# Designing a binder for an arginine-lined patch on a YlxR domain

Between two glycines, on an exposed loop of this target, sits an arginine. It has a long side chain, a positive charge and a flat end that can lie against another flat surface. A binder can meet it with an acidic group, with an aromatic ring, or with both. More arginines surround it, so the same choice keeps coming up across the site.

The target is the YlxR domain-containing protein from Propionibacteriales; the sequence here may be one domain of it. The binder is a 77-residue miniprotein. Every structure and every outcome below is computed, not measured, so each statement about binding is a prediction drawn from a model.

Target sequence: MDSLLGDTRHEDGPVRTCVGCRQRATKRELLRVVARSDSDDQDASWSVEPDPTGSAAGRGAHLHPTDTCLALAERSRAFARALRHDVRGRGVLRLDRLREHLAARTTTN

Starting binder: PSPYEIERALDRLIDEVIRRNPRVLLMYLEFRRGRYYADLEVLDGGGRPRWYERPARTWSELEDAIAEILREAARAQ

In the starting model, the binder's first helix lies along the target's Val15, Arg16 and Arg24, with Ile14 and Ile18 supplying greasy contact and Asp11 and Asp15 supplying acid. Its first strand brings Leu25, Leu26 and Tyr28, and Tyr28 rests on the target's Arg59 and Gly60. On the next two strands, Asp39, Glu41 and Glu53 form salt bridges with target arginines. Each step below changes the template, meaning the best design so far.

## Y28I with E41Q

Might the variant carrying Y28I and E41Q be expected to bind the target more poorly? Yes, poorer binding is predicted, and the template stays as it was. Ile28 still touches the target's Arg59 but trades Gly60 for Ala82. Gln41 replaces a salt bridge to the target's Arg22 with a hydrogen bond. A likely reason is that glutamine has no charge to offer an arginine, though the two substitutions can't be separated here.

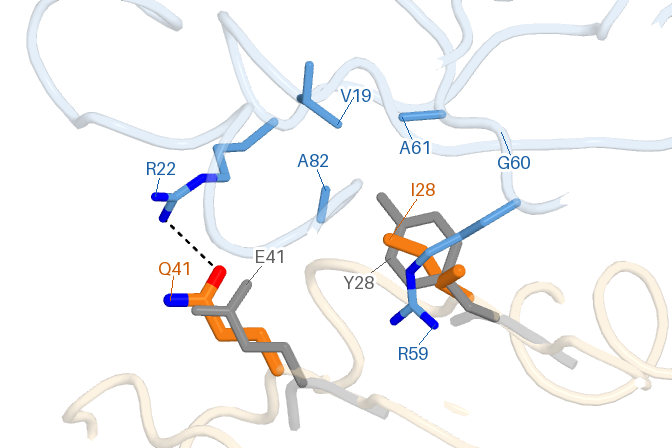
Close-up of Y28I and E41Q, with the old side chains gray, the new ones orange, and target residues including Arg22, Arg59 and Ala82 blue. These views use one predicted model apiece and draw its polar contacts as dashes; the text counts only contacts that most of the models share.

## P22E with Y28S

Is the pair P22E and Y28S an upgrade over the template for binding? No, the model calls it a downgrade, and it is not carried forward. Residue 22, in a loop, makes only slight contact with the target's Arg24 before and after. At position 28, the tyrosine's broad contact with the target's Arg59 and Gly60 shrinks to a light touch on Arg59. Serine is probably too small to cover that surface, although the pair was tested only together.

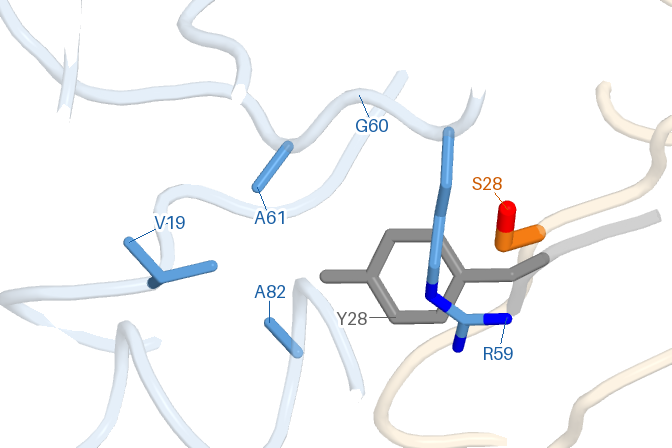
Close-up of Y28S, with target residues Arg59, Gly60 and Ala82 among those drawn.

## D15Q

If D15Q were adopted, would it be worth keeping for binding purposes? No, predicted binding declines with it, so Asp15 stays. Curiously, Gln15 keeps the contacts Asp15 had: it touches the target's Pro14, and its side chain hydrogen-bonds to the backbone of Val15. The losses are elsewhere, including the binder's Ile18 against Arg16 and one of Asp39's salt bridges, to Arg84. Losing a negative charge near the target's Arg16 and Lys27 may be part of the cost.

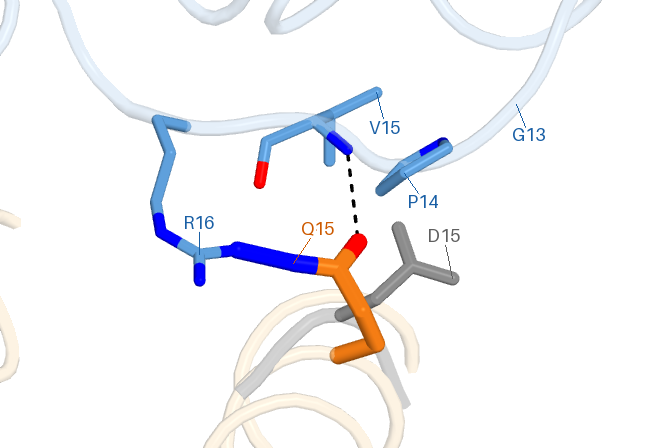
Close-up of D15Q, with target residues Pro14, Val15 and Arg16 among those drawn.

## D15E

Compare the D15E variant with the template: which is predicted to bind the target more tightly? Neither; they look equivalent, and the template is kept. Glu15 gives up the hydrogen bond to the target's Val15 backbone, but it rests on Pro14 and Val15 and forms a salt bridge with Arg16. The acid survives in a longer side chain, which may be why the gains and losses roughly cancel.

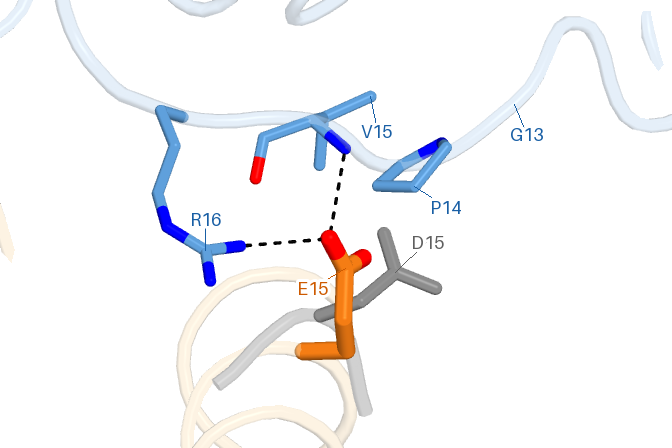
Close-up of D15E, with target residues Pro14, Val15 and Arg16 among those drawn.

## Y28N

Where does the Y28N variant land relative to the template? Below it, by the model's estimate, so Tyr28 remains. The whole binder shifts on the target. Asn28 leaves Arg59 and Gly60, settling against the target's Arg16 and hydrogen-bonding through its side chain to the backbone of Thr17. The binder's Glu7 picks up salt bridges with Arg16 and Lys27, while Asp15 loses its contacts with Pro14 and Val15. One plausible reading is that a small polar side chain can't hold the place of an aromatic ring.

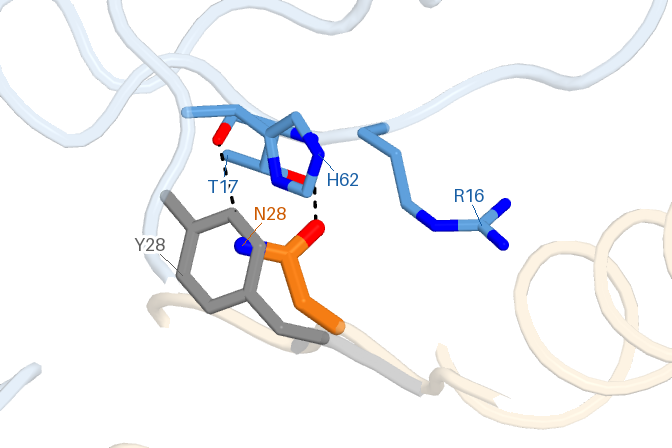
Close-up of Y28N, with the old binder laid onto the new pose and target residues Arg16, Thr17 and His62 drawn.

## V24L with E41K

Might the variant carrying V24L and E41K be expected to bind the target more poorly? Yes, much more poorly, and the template is unchanged. Val24 had offered a backbone hydrogen bond to the target's Arg24, and Glu41 a salt bridge to Arg22. With both residues replaced, the model no longer settles on a trustworthy way of docking. Lysine facing arginine puts like charges together, a likely problem, but this pair alone can't show how much V24L contributes.

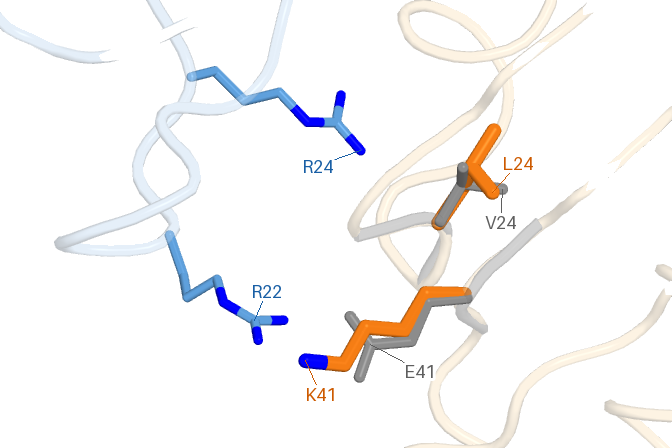
Close-up of V24L and E41K, with the variant laid onto the earlier design's pose and target residues Arg22 and Arg24 drawn.

## L25F

Is L25F an upgrade over the template for binding? Yes, it's a predicted upgrade, and Phe25 becomes part of the template. The backbone hydrogen bond from residue 25 to the target's Thr17 is kept, and the new ring also lies against Arg22. The binder's Ile18 loses its contact with Val15 in exchange. The larger aromatic surface beside an arginine probably helps.

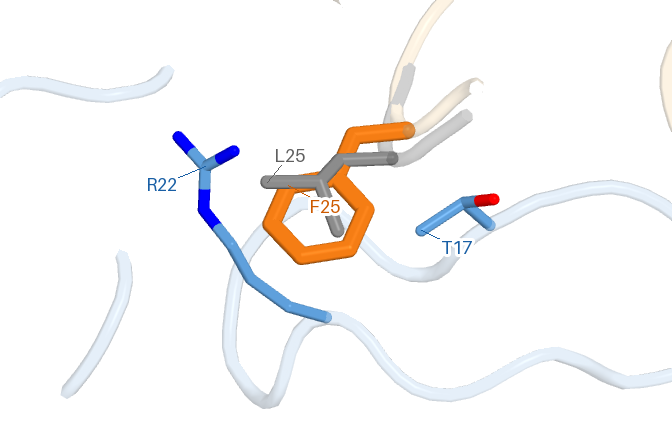
Close-up of L25F, with target residues Thr17 and Arg22 drawn.

## L26M

If L26M were adopted, would it be worth keeping for binding purposes? Not especially; predicted binding barely changes, and Leu26 stays. In the current template Leu26 touches the target's Val19 and Ala82; Met26 touches Thr17 and Val19. The binder also shifts, bringing Tyr28 onto Ala82 and Asp39 into a salt bridge with Arg81, while Pro22 loses a backbone hydrogen bond to Arg24. One flexible, nonpolar side chain has replaced another, which fits a near-neutral result.

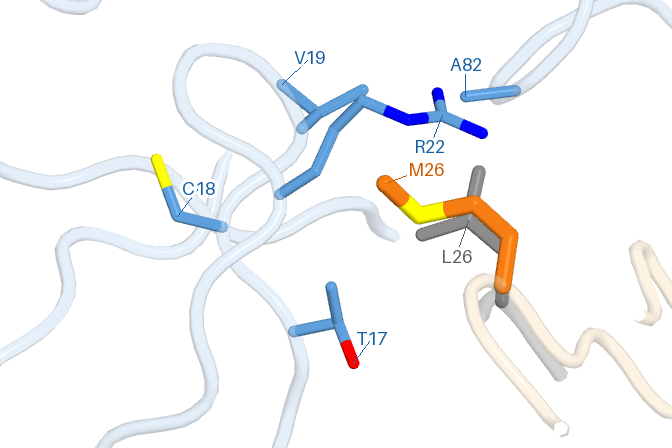
Close-up of L26M, with target residues Thr17, Val19 and Ala82 among those drawn.

## E41K

Compare the E41K variant with the template: which is predicted to bind the target more tightly? The template does, by a wide margin, so Glu41 stays. Glu41 now bridges two target arginines, Arg22 and Arg81. With lysine there, the model finds no reliable docked arrangement. Repulsion between positive charges is the simplest explanation. Tested alone, this substitution is enough for a large predicted loss, while V24L's own effect remains unknown.

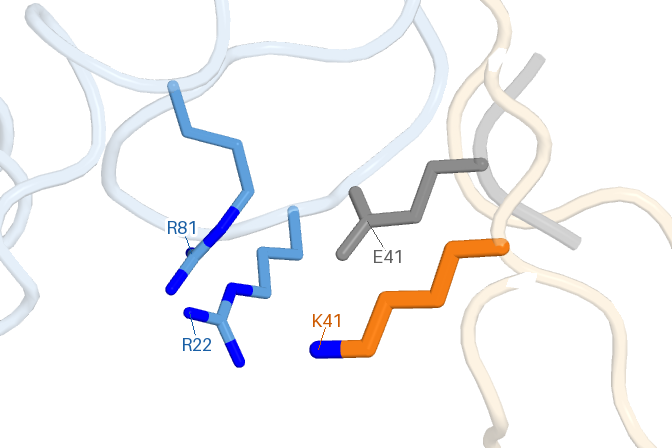
Close-up of E41K, with target residues Arg22 and Arg81 drawn.

## Y28V

Where does the Y28V variant land relative to the template? Far below it in the predictions, so Tyr28 is kept again. Val28 still rests on the target's Arg59, and the binder's Glu30 even gains a salt bridge with that arginine as the pose shifts. The listed contacts don't explain so large a drop. Loss of the aromatic ring is a reasonable suspect, since every replacement tried here so far has lacked one.

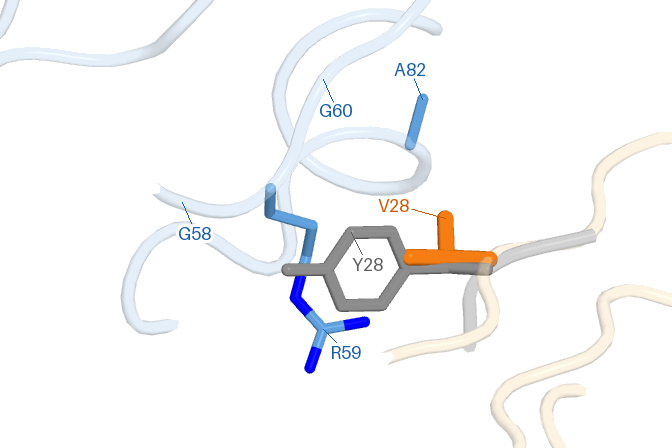
Close-up of Y28V, with target residues Gly58, Arg59, Gly60 and Ala82 drawn.

## I14D

Might the I14D variant be expected to bind the target more poorly? Yes, far more poorly, and Ile14 is retained. Ile14, on the first helix, lies against the target's Arg16. An aspartate might look attractive beside an arginine, yet the model loses any dependable docked pose. The likely cost is the greasy surface that a short, charged side chain can't replace.

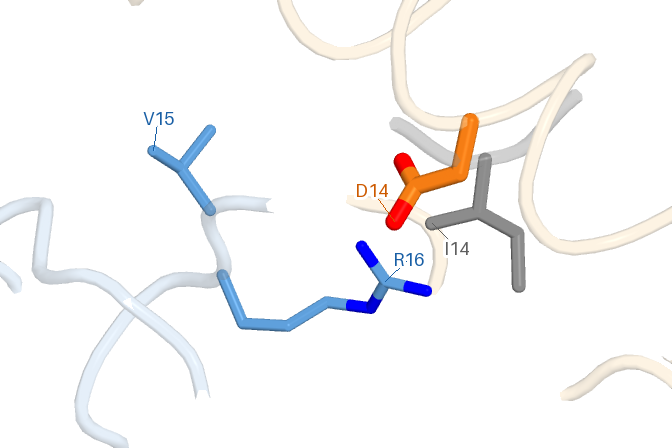
Close-up of I14D, with the variant laid onto the earlier design's pose and target residues Val15 and Arg16 drawn.

## I18E

Is I18E an upgrade over the template for binding? No, it's a large predicted downgrade, and the template holds. One helical turn along from Ile14, Ile18 lies against the target's Arg16 and Arg24, and its backbone hydrogen-bonds to Arg24. With glutamate there, confidence in the docked arrangement disappears. As at position 14, acid near arginine doesn't appear to make up for lost nonpolar contact.

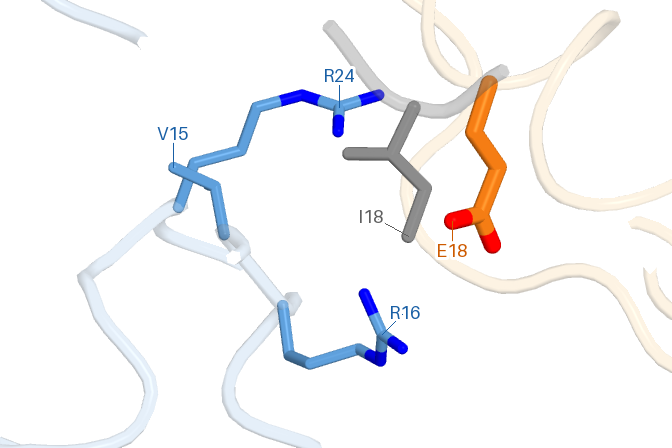
Close-up of I18E, with target residues Val15, Arg16 and Arg24 drawn.

## I18V with E41D

If I18V and E41D were adopted together, would they be worth keeping for binding purposes? Yes, predicted binding improves, and both join the template. Val18 gives up contact with the target's Arg16 but keeps Arg24, including the backbone hydrogen bond. Asp41 drops the salt bridge to Arg22 and keeps the one to Arg81. Nearby, the binder's Pro49 gains contact with Arg81 and a backbone hydrogen bond to it. Both changes preserve the character of the side chain, nonpolar at 18 and acidic at 41, but which one helps is unresolved.

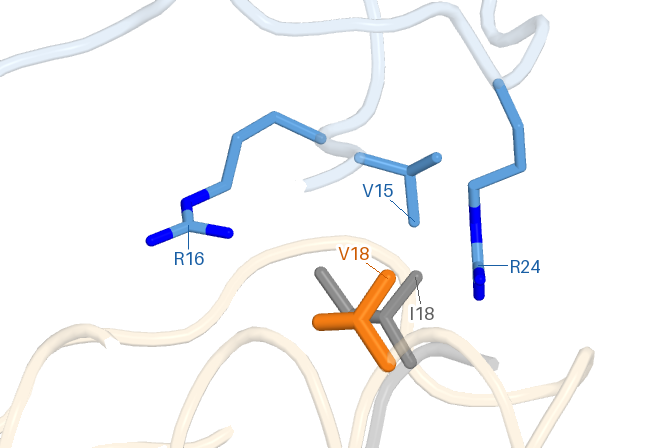
Close-up of I18V, with target residues Val15, Arg16 and Arg24 drawn.

## L26N

Compare the L26N variant with the template: which is predicted to bind the target more tightly? The L26N variant, so Asn26 is carried forward. Leu26 had only rested on the target's Ala82. Asn26 uses its side chain to hydrogen-bond to the backbone of Gly60 and Ala82, which plausibly accounts for the gain. Around it, Asp15 takes over from Asp11 the salt bridges to Arg16 and Lys27, and Phe25 reaches Val19.

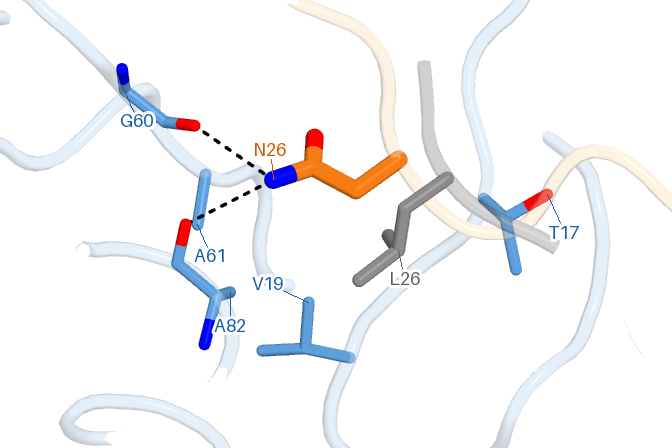
Close-up of L26N, with target residues Gly60 and Ala82 among those drawn.

## R19Q with W51K

Where does the variant with R19Q and W51K land relative to the template? Below it, the model predicts, so neither is kept. Gln19 gains a backbone hydrogen bond to the target's Arg24. Trp51 had covered Arg84, Val87 and Arg88; Lys51 instead hydrogen-bonds through its side chain to Arg81's backbone, with its charge close to Arg59 and Arg84. Asp41 also loses its salt bridges to Arg81 and Arg84. Like charges probably hurt, though the pair leaves R19Q's share open.

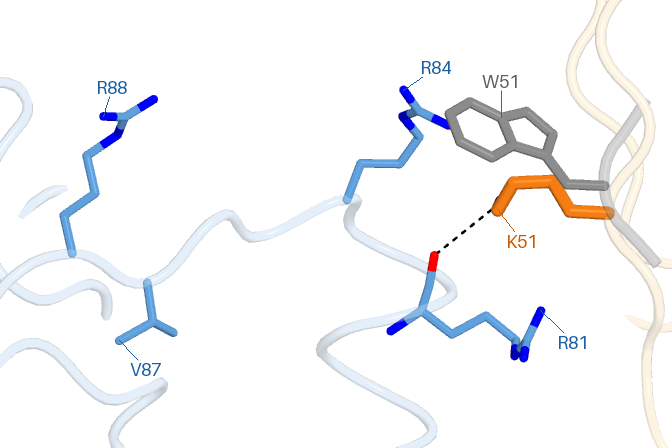
Close-up of W51K, with target residues Arg81, Arg84, Val87 and Arg88 drawn.

## D41W

Might the D41W variant be expected to bind the target more poorly? Yes, poorer binding is predicted, and Asp41 stays. Asp41 forms salt bridges with the target's Arg81 and Arg84. Trp41 lies over Arg81 and Ala82 instead, while Pro49 loses its contacts with Arg81. Backbone hydrogen bonds gained by Asn21 and Pro22 don't compensate. Here a ring seems a poor substitute for negative charge.

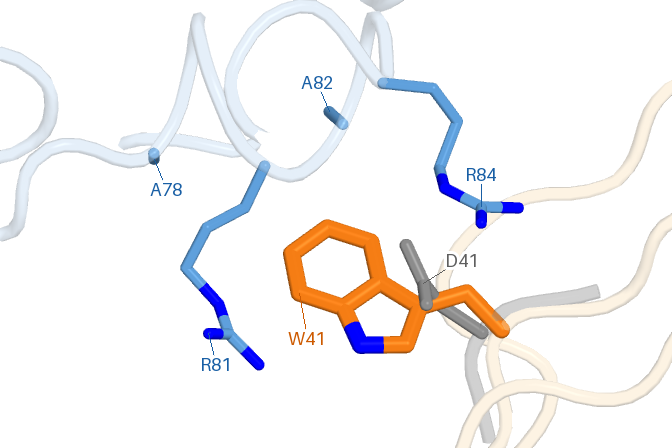
Close-up of D41W, with target residues Ala78, Arg81, Ala82 and Arg84 drawn.

## E53Q

Is E53Q an upgrade over the template for binding? No, it's a predicted downgrade, and Glu53 remains. Glu53, on the third strand, forms a salt bridge with the target's Arg88. Gln53 makes no lasting contact with the target, and Asn26 loses its hydrogen bond to Gly60's backbone. Removing the charge is the likely root, since the two side chains are otherwise similar in size and shape.

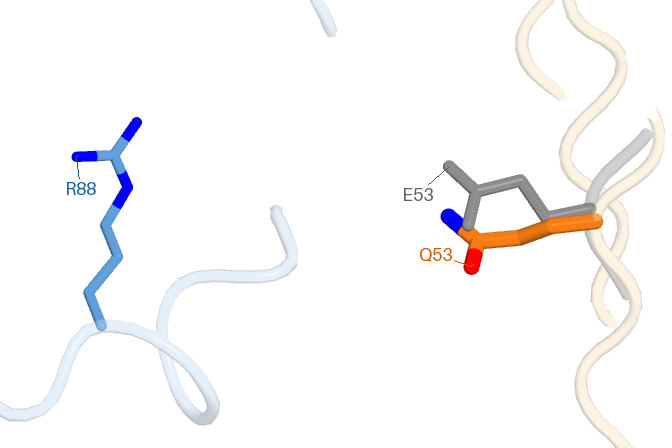
Close-up of E53Q, with target residue Arg88 drawn.

## The design that remains

The overall best is the template after L26N. It carries I18V, L25F, L26N and E41D, and is predicted to bind far better than the starting design.

Final binder: PSPYEIERALDRLIDEVVRRNPRVFNMYLEFRRGRYYADLDVLDGGGRPRWYERPARTWSELEDAIAEILREAARAQ

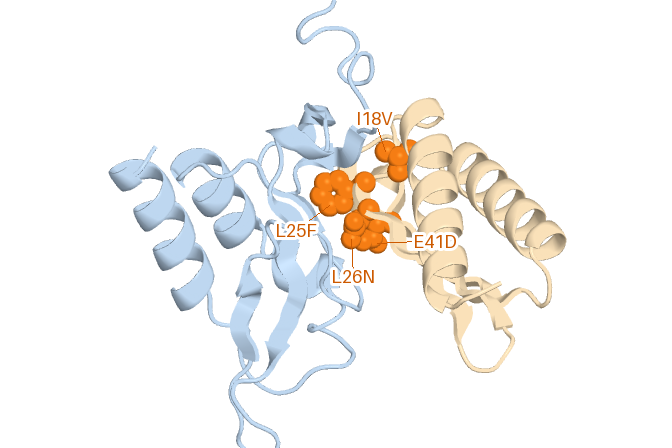
The whole final complex, with the target pale blue, the binder pale orange, and the side chains that differ from the start shown as orange spheres.

## What this target wants from a binder

The predictions favor a binder that sorts its chemistry by position. On the first helix, positions 14 and 18 want nonpolar side chains against the target's Val15, Arg16 and Arg24. Acid at either one is predicted to be very costly, even with arginines close by. Position 15 favors an acid: aspartate and glutamate come out level, and glutamine falls behind.

On the first strand, phenylalanine at 25 is favored over leucine, adding contact with Arg22. Position 26 tolerates leucine or methionine, but favors asparagine, which can hydrogen-bond to the target's backbone at Gly60 and Ala82. Position 28 favors tyrosine beside Arg59. Serine, asparagine, valine and isoleucine all do worse in the predictions, although serine and isoleucine were tested only alongside other changes.

The second and third strands face Arg81, Arg84 and Arg88. Position 41 wants a negative charge: lysine is predicted to be severely harmful, tryptophan falls short, and glutamine does too in a paired test. Aspartate arrived in a successful pair, so its edge over glutamate is unproven. Position 53 favors glutamate over glutamine. Tryptophan at 51 looks worth keeping for its cover over Arg84, Val87 and Arg88, with the caution that its replacement by lysine was tested alongside R19Q.

The broad lesson is to avoid positive charge facing this arginine-rich surface, and to avoid assuming that acid suits every spot near an arginine. The predictions favor acids where they form salt bridges, and nonpolar or aromatic side chains where the binder needs contact surface.